The target is an F5/8 type C domain-containing protein from Chloroflexota.

Target sequence: MQSVIEHIEYPFAKGSLTSDGIQWSSEVDTTTVDTDVEIDSQLINPPALGALIEVEFGLTAAFKAISSATADLIYKWQARNKGGTWVDLHSAVTKSNIGTTYVEENRSGRFLPVANFNSVPFDLRLILQCNEANEGRARIKNSSYVRLKYAVS

Starting minibinder: MFKEIKKELLGVRNSLTVVKQAVAKIDTKVRKAAKSKKLKKLYKKFQKYVLKAEETLLEANDVVVEMYKIAFEMEMIEKAENGGN

Predicted complex (target, then binder):
């Protein structure tokens, strides 16, 4: 019989391979203070197997300020139904006192999905904000992923 | 019988996601409102409880998932005993 819980994984990186196979995305810069800027997004096509019960992520990212010594940056995963408003999937992860040298983030975690993402396609994205205008910069590695956990009906 | 219980358990999971969403929303609102140095210090204390609340909701979800697995197993046993597919 089918497993009670099924998993689907989506790679989550925007960029091209370098000649030596290292894959960082293009840099993404913030502009307006405390305003979402999309680092990357994906259309998720859930299987016809059941209800989405959990989202797991692995993030390999790097963050810096462009010129500030003490910028605060945050990132969040967000989702929306087609045509809908973006909804935060978890509380902000804050990177405080970030200067002009890249700070790497290797983090895994999980969060509960929003309702209505069961058997219909939805958008999933990673966003960046910065508390200083024109100061936040981020990139992500092609090893980043989102893994969806479904309860089979 | 157990098919319906499975549906009710997914309803509980949906309720957990609504609360989780609200918790993330209030974190965002308080963070943006905390503009002064004093308020930013208080926000950091506030966020500790936001993160604790999010962790608790994930733990509750783990229990709901285990209950769903059990209900699924009971459904399979019921079908086999009744000669179901």
């Amino acid at each position: 019989m089918q497993s009670v819980i099924e998993h689907i994984e989506y790679p989550f990186a925007k960029g091209s391979l370098t000649s030596d196979g290292i894959q960082w995305s293009s840099e993404v810069d913030t502009t307006t203070v405390d305003t979402d800027v999309e680092i990357d997004s994906q259309l998720i096509n859930p299987p016809a197997l059941g209800a989405l019960i959990e989202v797991e992520f692995g993030l390999t990212a790097a963050f810096k300020a462009i010129s500030s010594a003490t910028a605060d940056l945050i990132y969040k995963w967000q989702a929306r139904n087609k045509g809908g408003t973006w909804v935060d999937l978890h509380s902000a992860v804050t990177k405080s006192n970030i200067g002009t040298t890249y700070v790497e983030e290797n983090r895994s975690g999980r969060f509960l999905p929003v309702a209505n993402f069961n058997s219909v396609p939805f958008d999933l994205r990673l966003i960046l904000q910065c508390n200083e205008a024109n100061e936040g910069r981020a990139r992500i590695k092609n090893s980043s992923y989102v893994r969806l956990k479904y309860a089979v009906s | 019988m157990f098919k319906e219980i499975k549906k009710e358990l997914l309803g509980v999971r949906n309720s957990l996601t609504v609360v989780k969403q609200a918790v993330a929303k209030i974190d965002t609102k308080v963070r943006k409102a905390a503009k002064s140095k004093k308020l930013k210090k208080l926000y950091k204390k506030f966020q500790k409880y936001v993160l604790k609340a999010e962790e608790t909701l994930l733990e509750a979800n783990d229990v709901v998932v285990e209950m769903y697995k059990i209900a699924f197993e009971m459904e399979m046993i019921e079908k086999a005993e009744n000669g179901g597919n």

Every structure and outcome here is a computed view of the interface, not a laboratory measurement.

## A24H

The starting design is our first template, and its A24, in helix 1, rests against target H90. If we swap in A24H, does the predicted hold change?

Yes, it loosens, and the binder can no longer be placed with confidence. Histidine may be too bulky for the space beside H90.

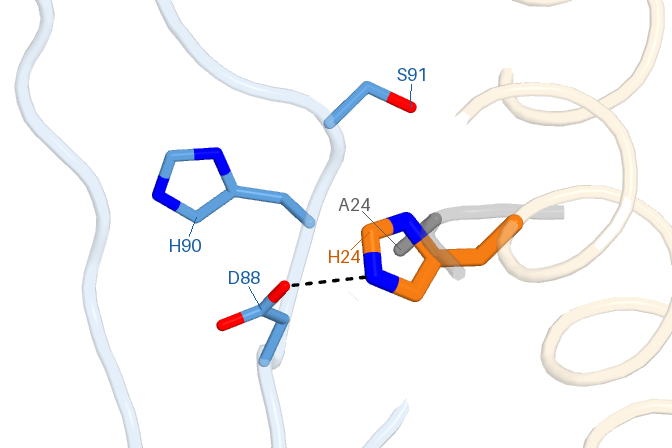
A24H, with the old side chain gray, the new one orange, and target D88, H90 and S91 blue. Only one of the repeated predictions is pictured each time, with dashes for its possible hydrogen bonds; the text counts only contacts that most of the models share.

## K6H

Binder K6, in helix 1, only grazes target S153. Would K6H strengthen the modelled grip?

No, it weakens it, leaving the binding pose uncertain. So faint a contact does not explain the loss.

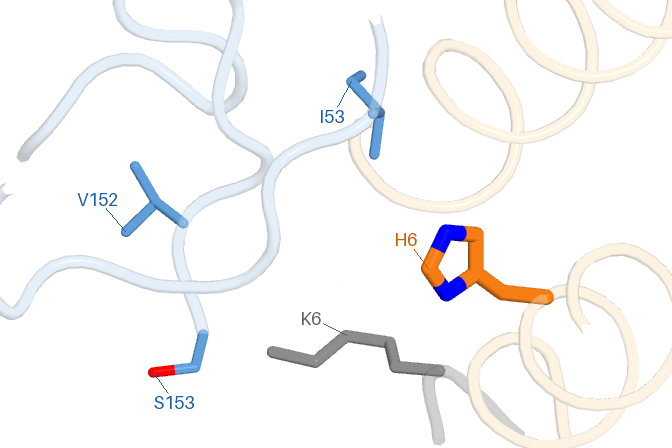
K6H overlaid on the template's pose, near target I53, V152 and S153.

## N61I

Binder N61, in helix 2, lies against target L112. Is N61I expected to be neutral for binding?

No, it is detrimental, and no reliable pose emerges. Despite the nonpolar neighbor, isoleucine's branching near the backbone may fit poorly.

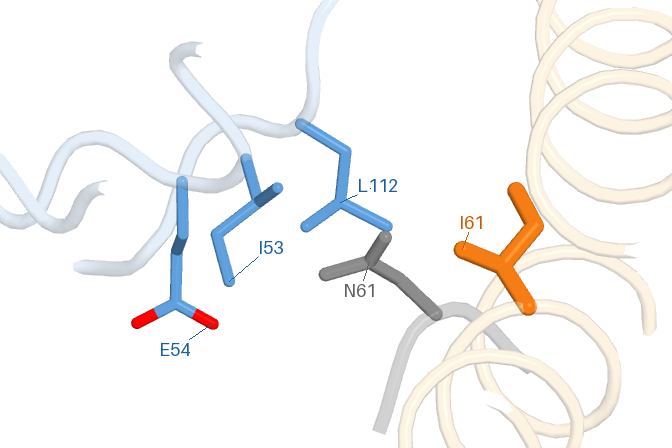
N61I beside target I53, E54 and L112.

## N82E

Binder N82, at the end of helix 2, has no lasting contact with the target. Is predicted binding gained or reduced with N82E?

Neither; it is about the same. Binder F72 picks up a contact with target V152, but the glutamate stays unengaged, which probably makes its charge unimportant. The template keeps N82.

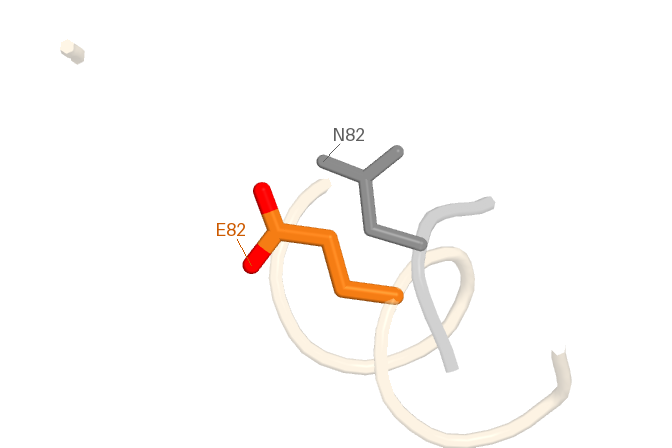
N82E, with no target residue near enough to draw.

## Y68T

Binder Y68, in helix 2, contacts target V4 and A151 and hydrogen-bonds to the backbone of V152. With Y68T, is the binder predicted to hold on any differently?

Yes, it loses hold, and its placement becomes doubtful. Threonine is probably too short to replace the ring's packing or reach that backbone.

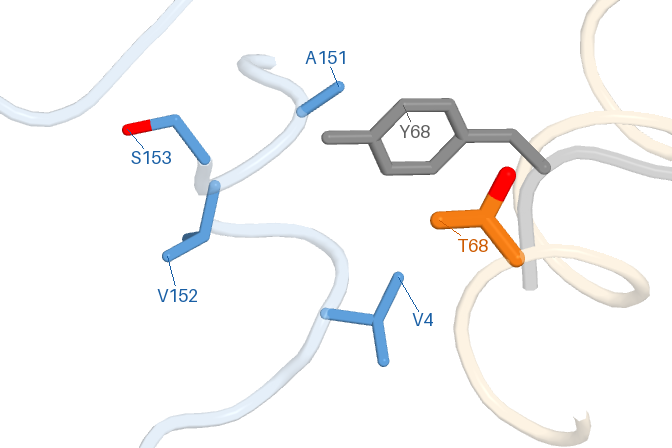
Y68T overlaid on the template's pose, near target V4, A151, V152 and S153.

## Q47K

Binder Q47, in helix 2, hydrogen-bonds to the backbone of target A92. Would Q47K tighten the grip?

Yes, predicted binding strengthens. K47 keeps that bond and adds one to target S91, although binder T28 loses its bond to target D88. The longer, flexible lysine may reach this loop more easily. This design becomes the template.

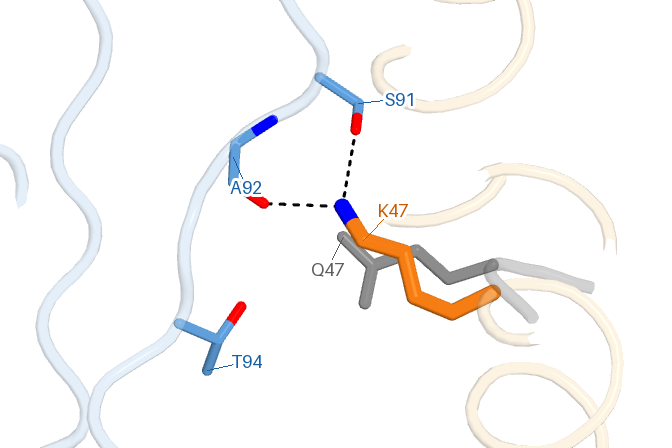
Q47K beside target S91, A92 and T94.

## L58W

Binder L58, in helix 2, nestles against target R110, F111 and L112. Is L58W a neutral mutation?

No, it harms computed binding. Tryptophan still meets R110 and F111 but loses L112, suggesting that its broad, rigid ring follows this surface less well than leucine.

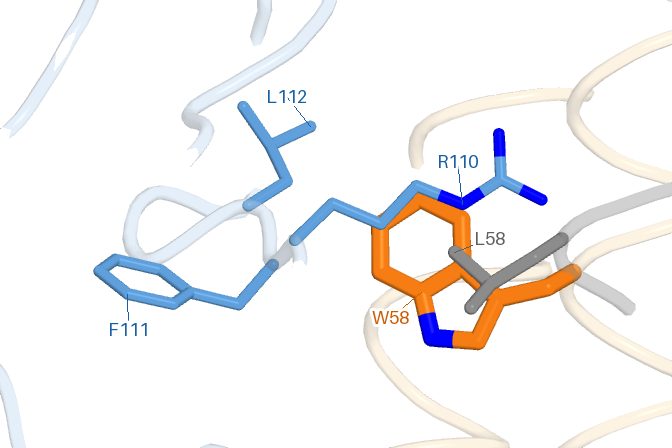
L58W with target R110, F111 and L112.

## F72Y

Binder F72, in helix 2, leans on target V4. Does predicted binding rise or fall with F72Y?

It falls sharply. Y72 still touches V4, and binder D27 even gains a hydrogen bond to the backbone of target A92. These contacts leave the drop unexplained.

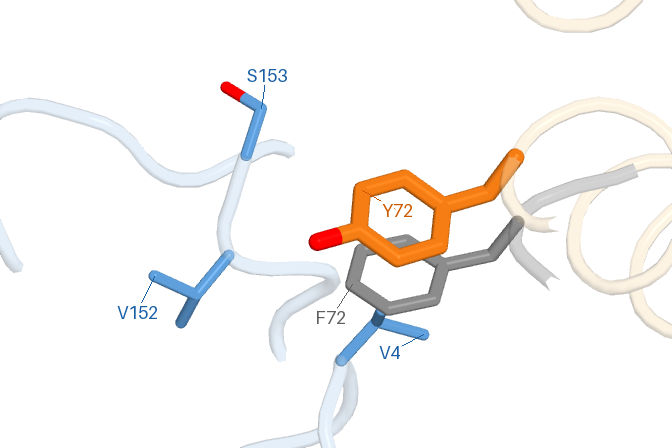
F72Y near target V4, V152 and S153.

## T17L

Binder T17, in helix 1, sits against target L112 and V114 and hydrogen-bonds to the backbone of P113. If we swap in T17L, does the modelled hold differ?

Yes, it is far weaker, with no dependable pose. Leucine cannot make that side-chain bond and may crowd the target loop.

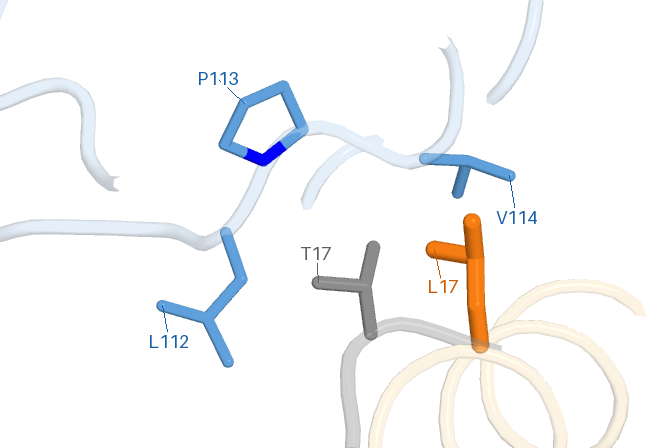
T17L overlaid on the template's pose, beside target L112, P113 and V114.

## N61Y

In the current template, N61 touches target L112 and hydrogen-bonds to target E54. Would N61Y improve the grip?

No, the predicted grip weakens. Y61 contacts target I53, L112 and P113 and bonds to the I53 backbone, while binder D62 no longer sits near the like-charged target E54. Losing asparagine's hydrogen bond, or accommodating the ring, may outweigh these apparent gains.

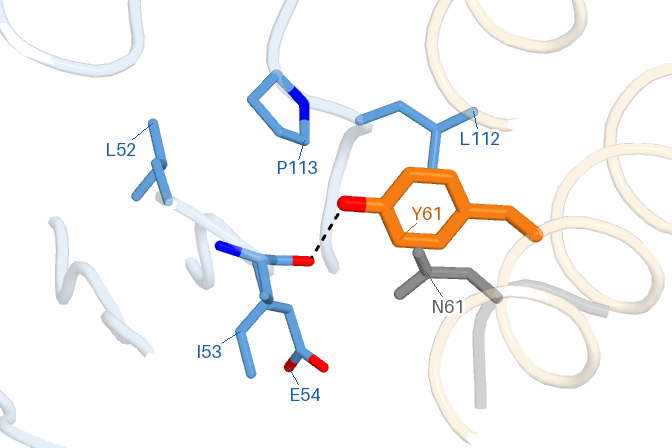
N61Y among target L52, I53, E54, L112 and P113.

## N61D

N61D puts an acid of similar shape in place of that same contact with target E54 and L112. Is it neutral for binding?

No, it is predicted to be very damaging, and the pose is unresolved. The new negative charge plausibly repels target E54, already close to binder D62.

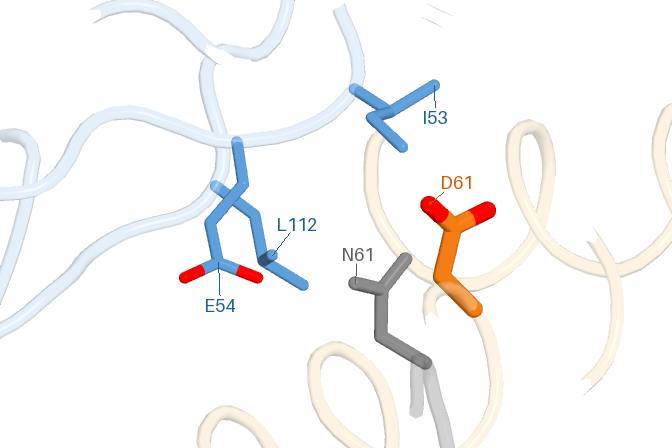
N61D overlaid on the template's pose, near target I53, E54 and L112.

## N61R

N61R brings a positive charge to where asparagine meets target E54 and L112. Is expected binding gained or reduced?

It is greatly reduced, with no trustworthy placement. Arginine could complement target E54 but may be too long. Together, the four replacements suggest a preference for a compact, uncharged, polar side chain.

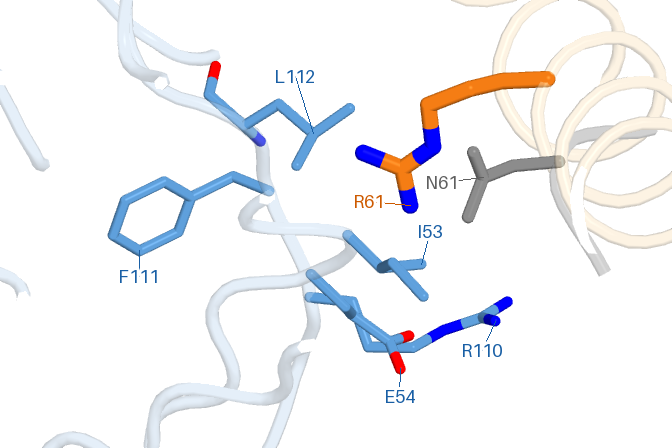
N61R with target I53, E54, R110, F111 and L112.

## D27S

Binder D27, in helix 1, touches target S91. Does swapping in D27S alter the predicted hold?

Yes, much of it is lost, and the binder's position becomes unclear. Aspartate's reach or charge may matter, though this contact alone hardly explains so large an effect.

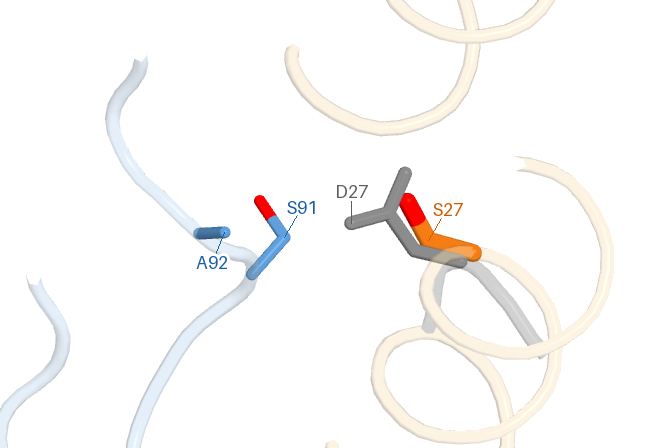
D27S beside target S91 and A92.

## F72I

F72I replaces the binder's ring against target V4 with a branched, nonpolar side chain. Would that strengthen the grip?

No, computed binding is far weaker, and no convincing pose appears. Since tyrosine also fares badly, the site may need both phenylalanine's flat shape and its nonpolar tip.

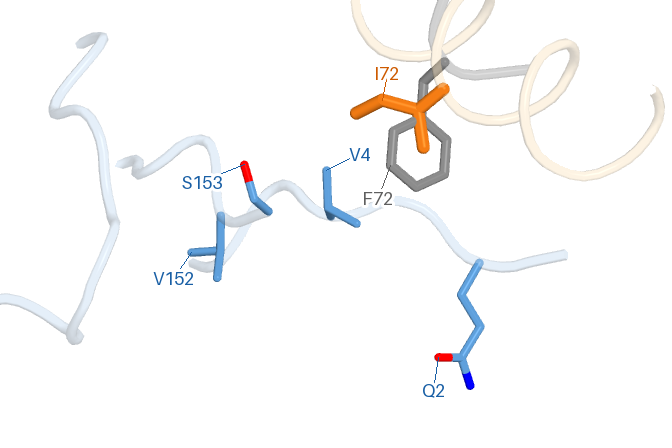
F72I near target Q2, V4, V152 and S153.

## T17A

T17A trims the binder threonine that contacts target L112 and V114 and bonds to the P113 backbone. Is this mutation neutral?

No, it benefits predicted binding. A17 retains both packing contacts without the hydrogen bond. Alongside T17L, this suggests that small size matters more than the bond; alanine also tends to stabilize helices. T17A joins Q47K in the template.

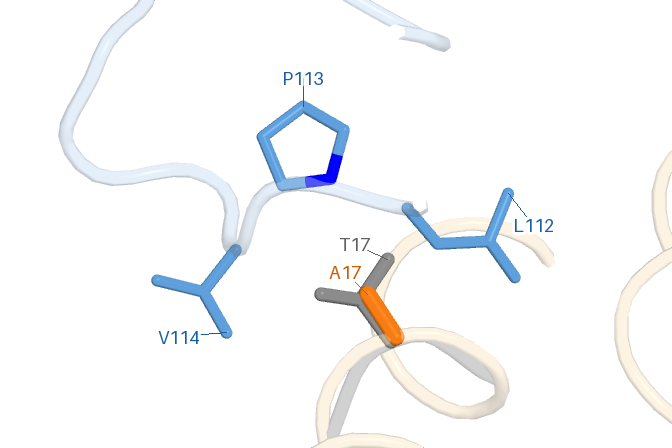
T17A beside target L112, P113 and V114.

## K20Y

Binder K20, in helix 1, contacts target L112 and hydrogen-bonds to the backbone of L89. Is modelled binding gained or reduced with K20Y?

It is gained. Y20 lies against target H90, F111 and L112 and bonds to the R110 backbone instead. Binder K47's bond to target S91 and binder L58's contact with target F111 reappear, while binder Q21 loses target V87. The ring probably covers this patch more fully than lysine, with its hydroxyl providing an anchor. The mutation is kept.

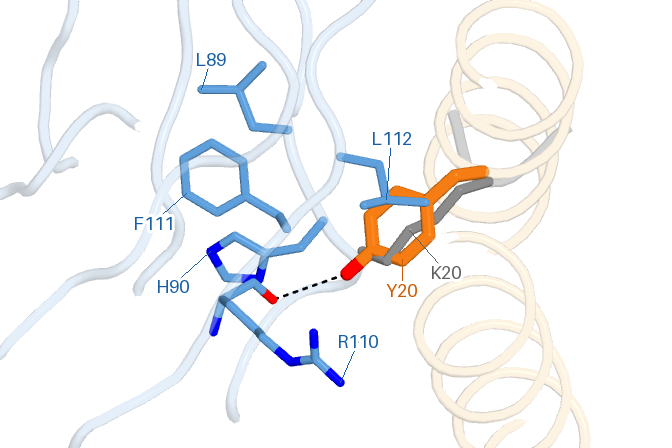
K20Y among target L89, H90, R110, F111 and L112.

## The resulting design

The best design combines Q47K, T17A and K20Y. It is predicted to bind far better than the start, with a confidently modelled interface.

Its sequence: MFKEIKKELLGVRNSLAVVYQAVAKIDTKVRKAAKSKKLKKLYKKFKKYVLKAEETLLEANDVVVEMYKIAFEMEMIEKAENGGN

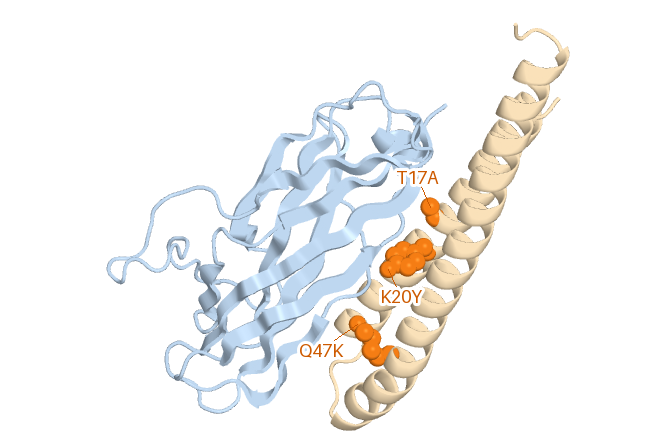
The whole complex, with the target pale blue, the binder pale orange, and the T17A, K20Y and Q47K side chains as orange spheres.

## What does this target want from a binder?

The predictions favor two helices fitted closely around target residues R110 to V114. On the binder, that means a small alanine at 17, a tyrosine at 20 that both packs and hydrogen-bonds, leucine at 58 and a neutral asparagine at 61.

Along the target's H90 to A92 loop, they favor a small residue at binder position 24, aspartate at 27 and a long hydrogen-bond donor, lysine, at 47. Near target V4, they favor the binder's aromatic pair, Y68 and F72. Lysine is also preferred to histidine at 6, for unclear reasons.

They argue against added bulk at 17, 24 or 58, charged or larger residues at 61, shorter side chains at 27 or 68, and even conservative replacements at 72. Extra contacts alone do not ensure better predicted binding; the side chain apparently has to suit the space.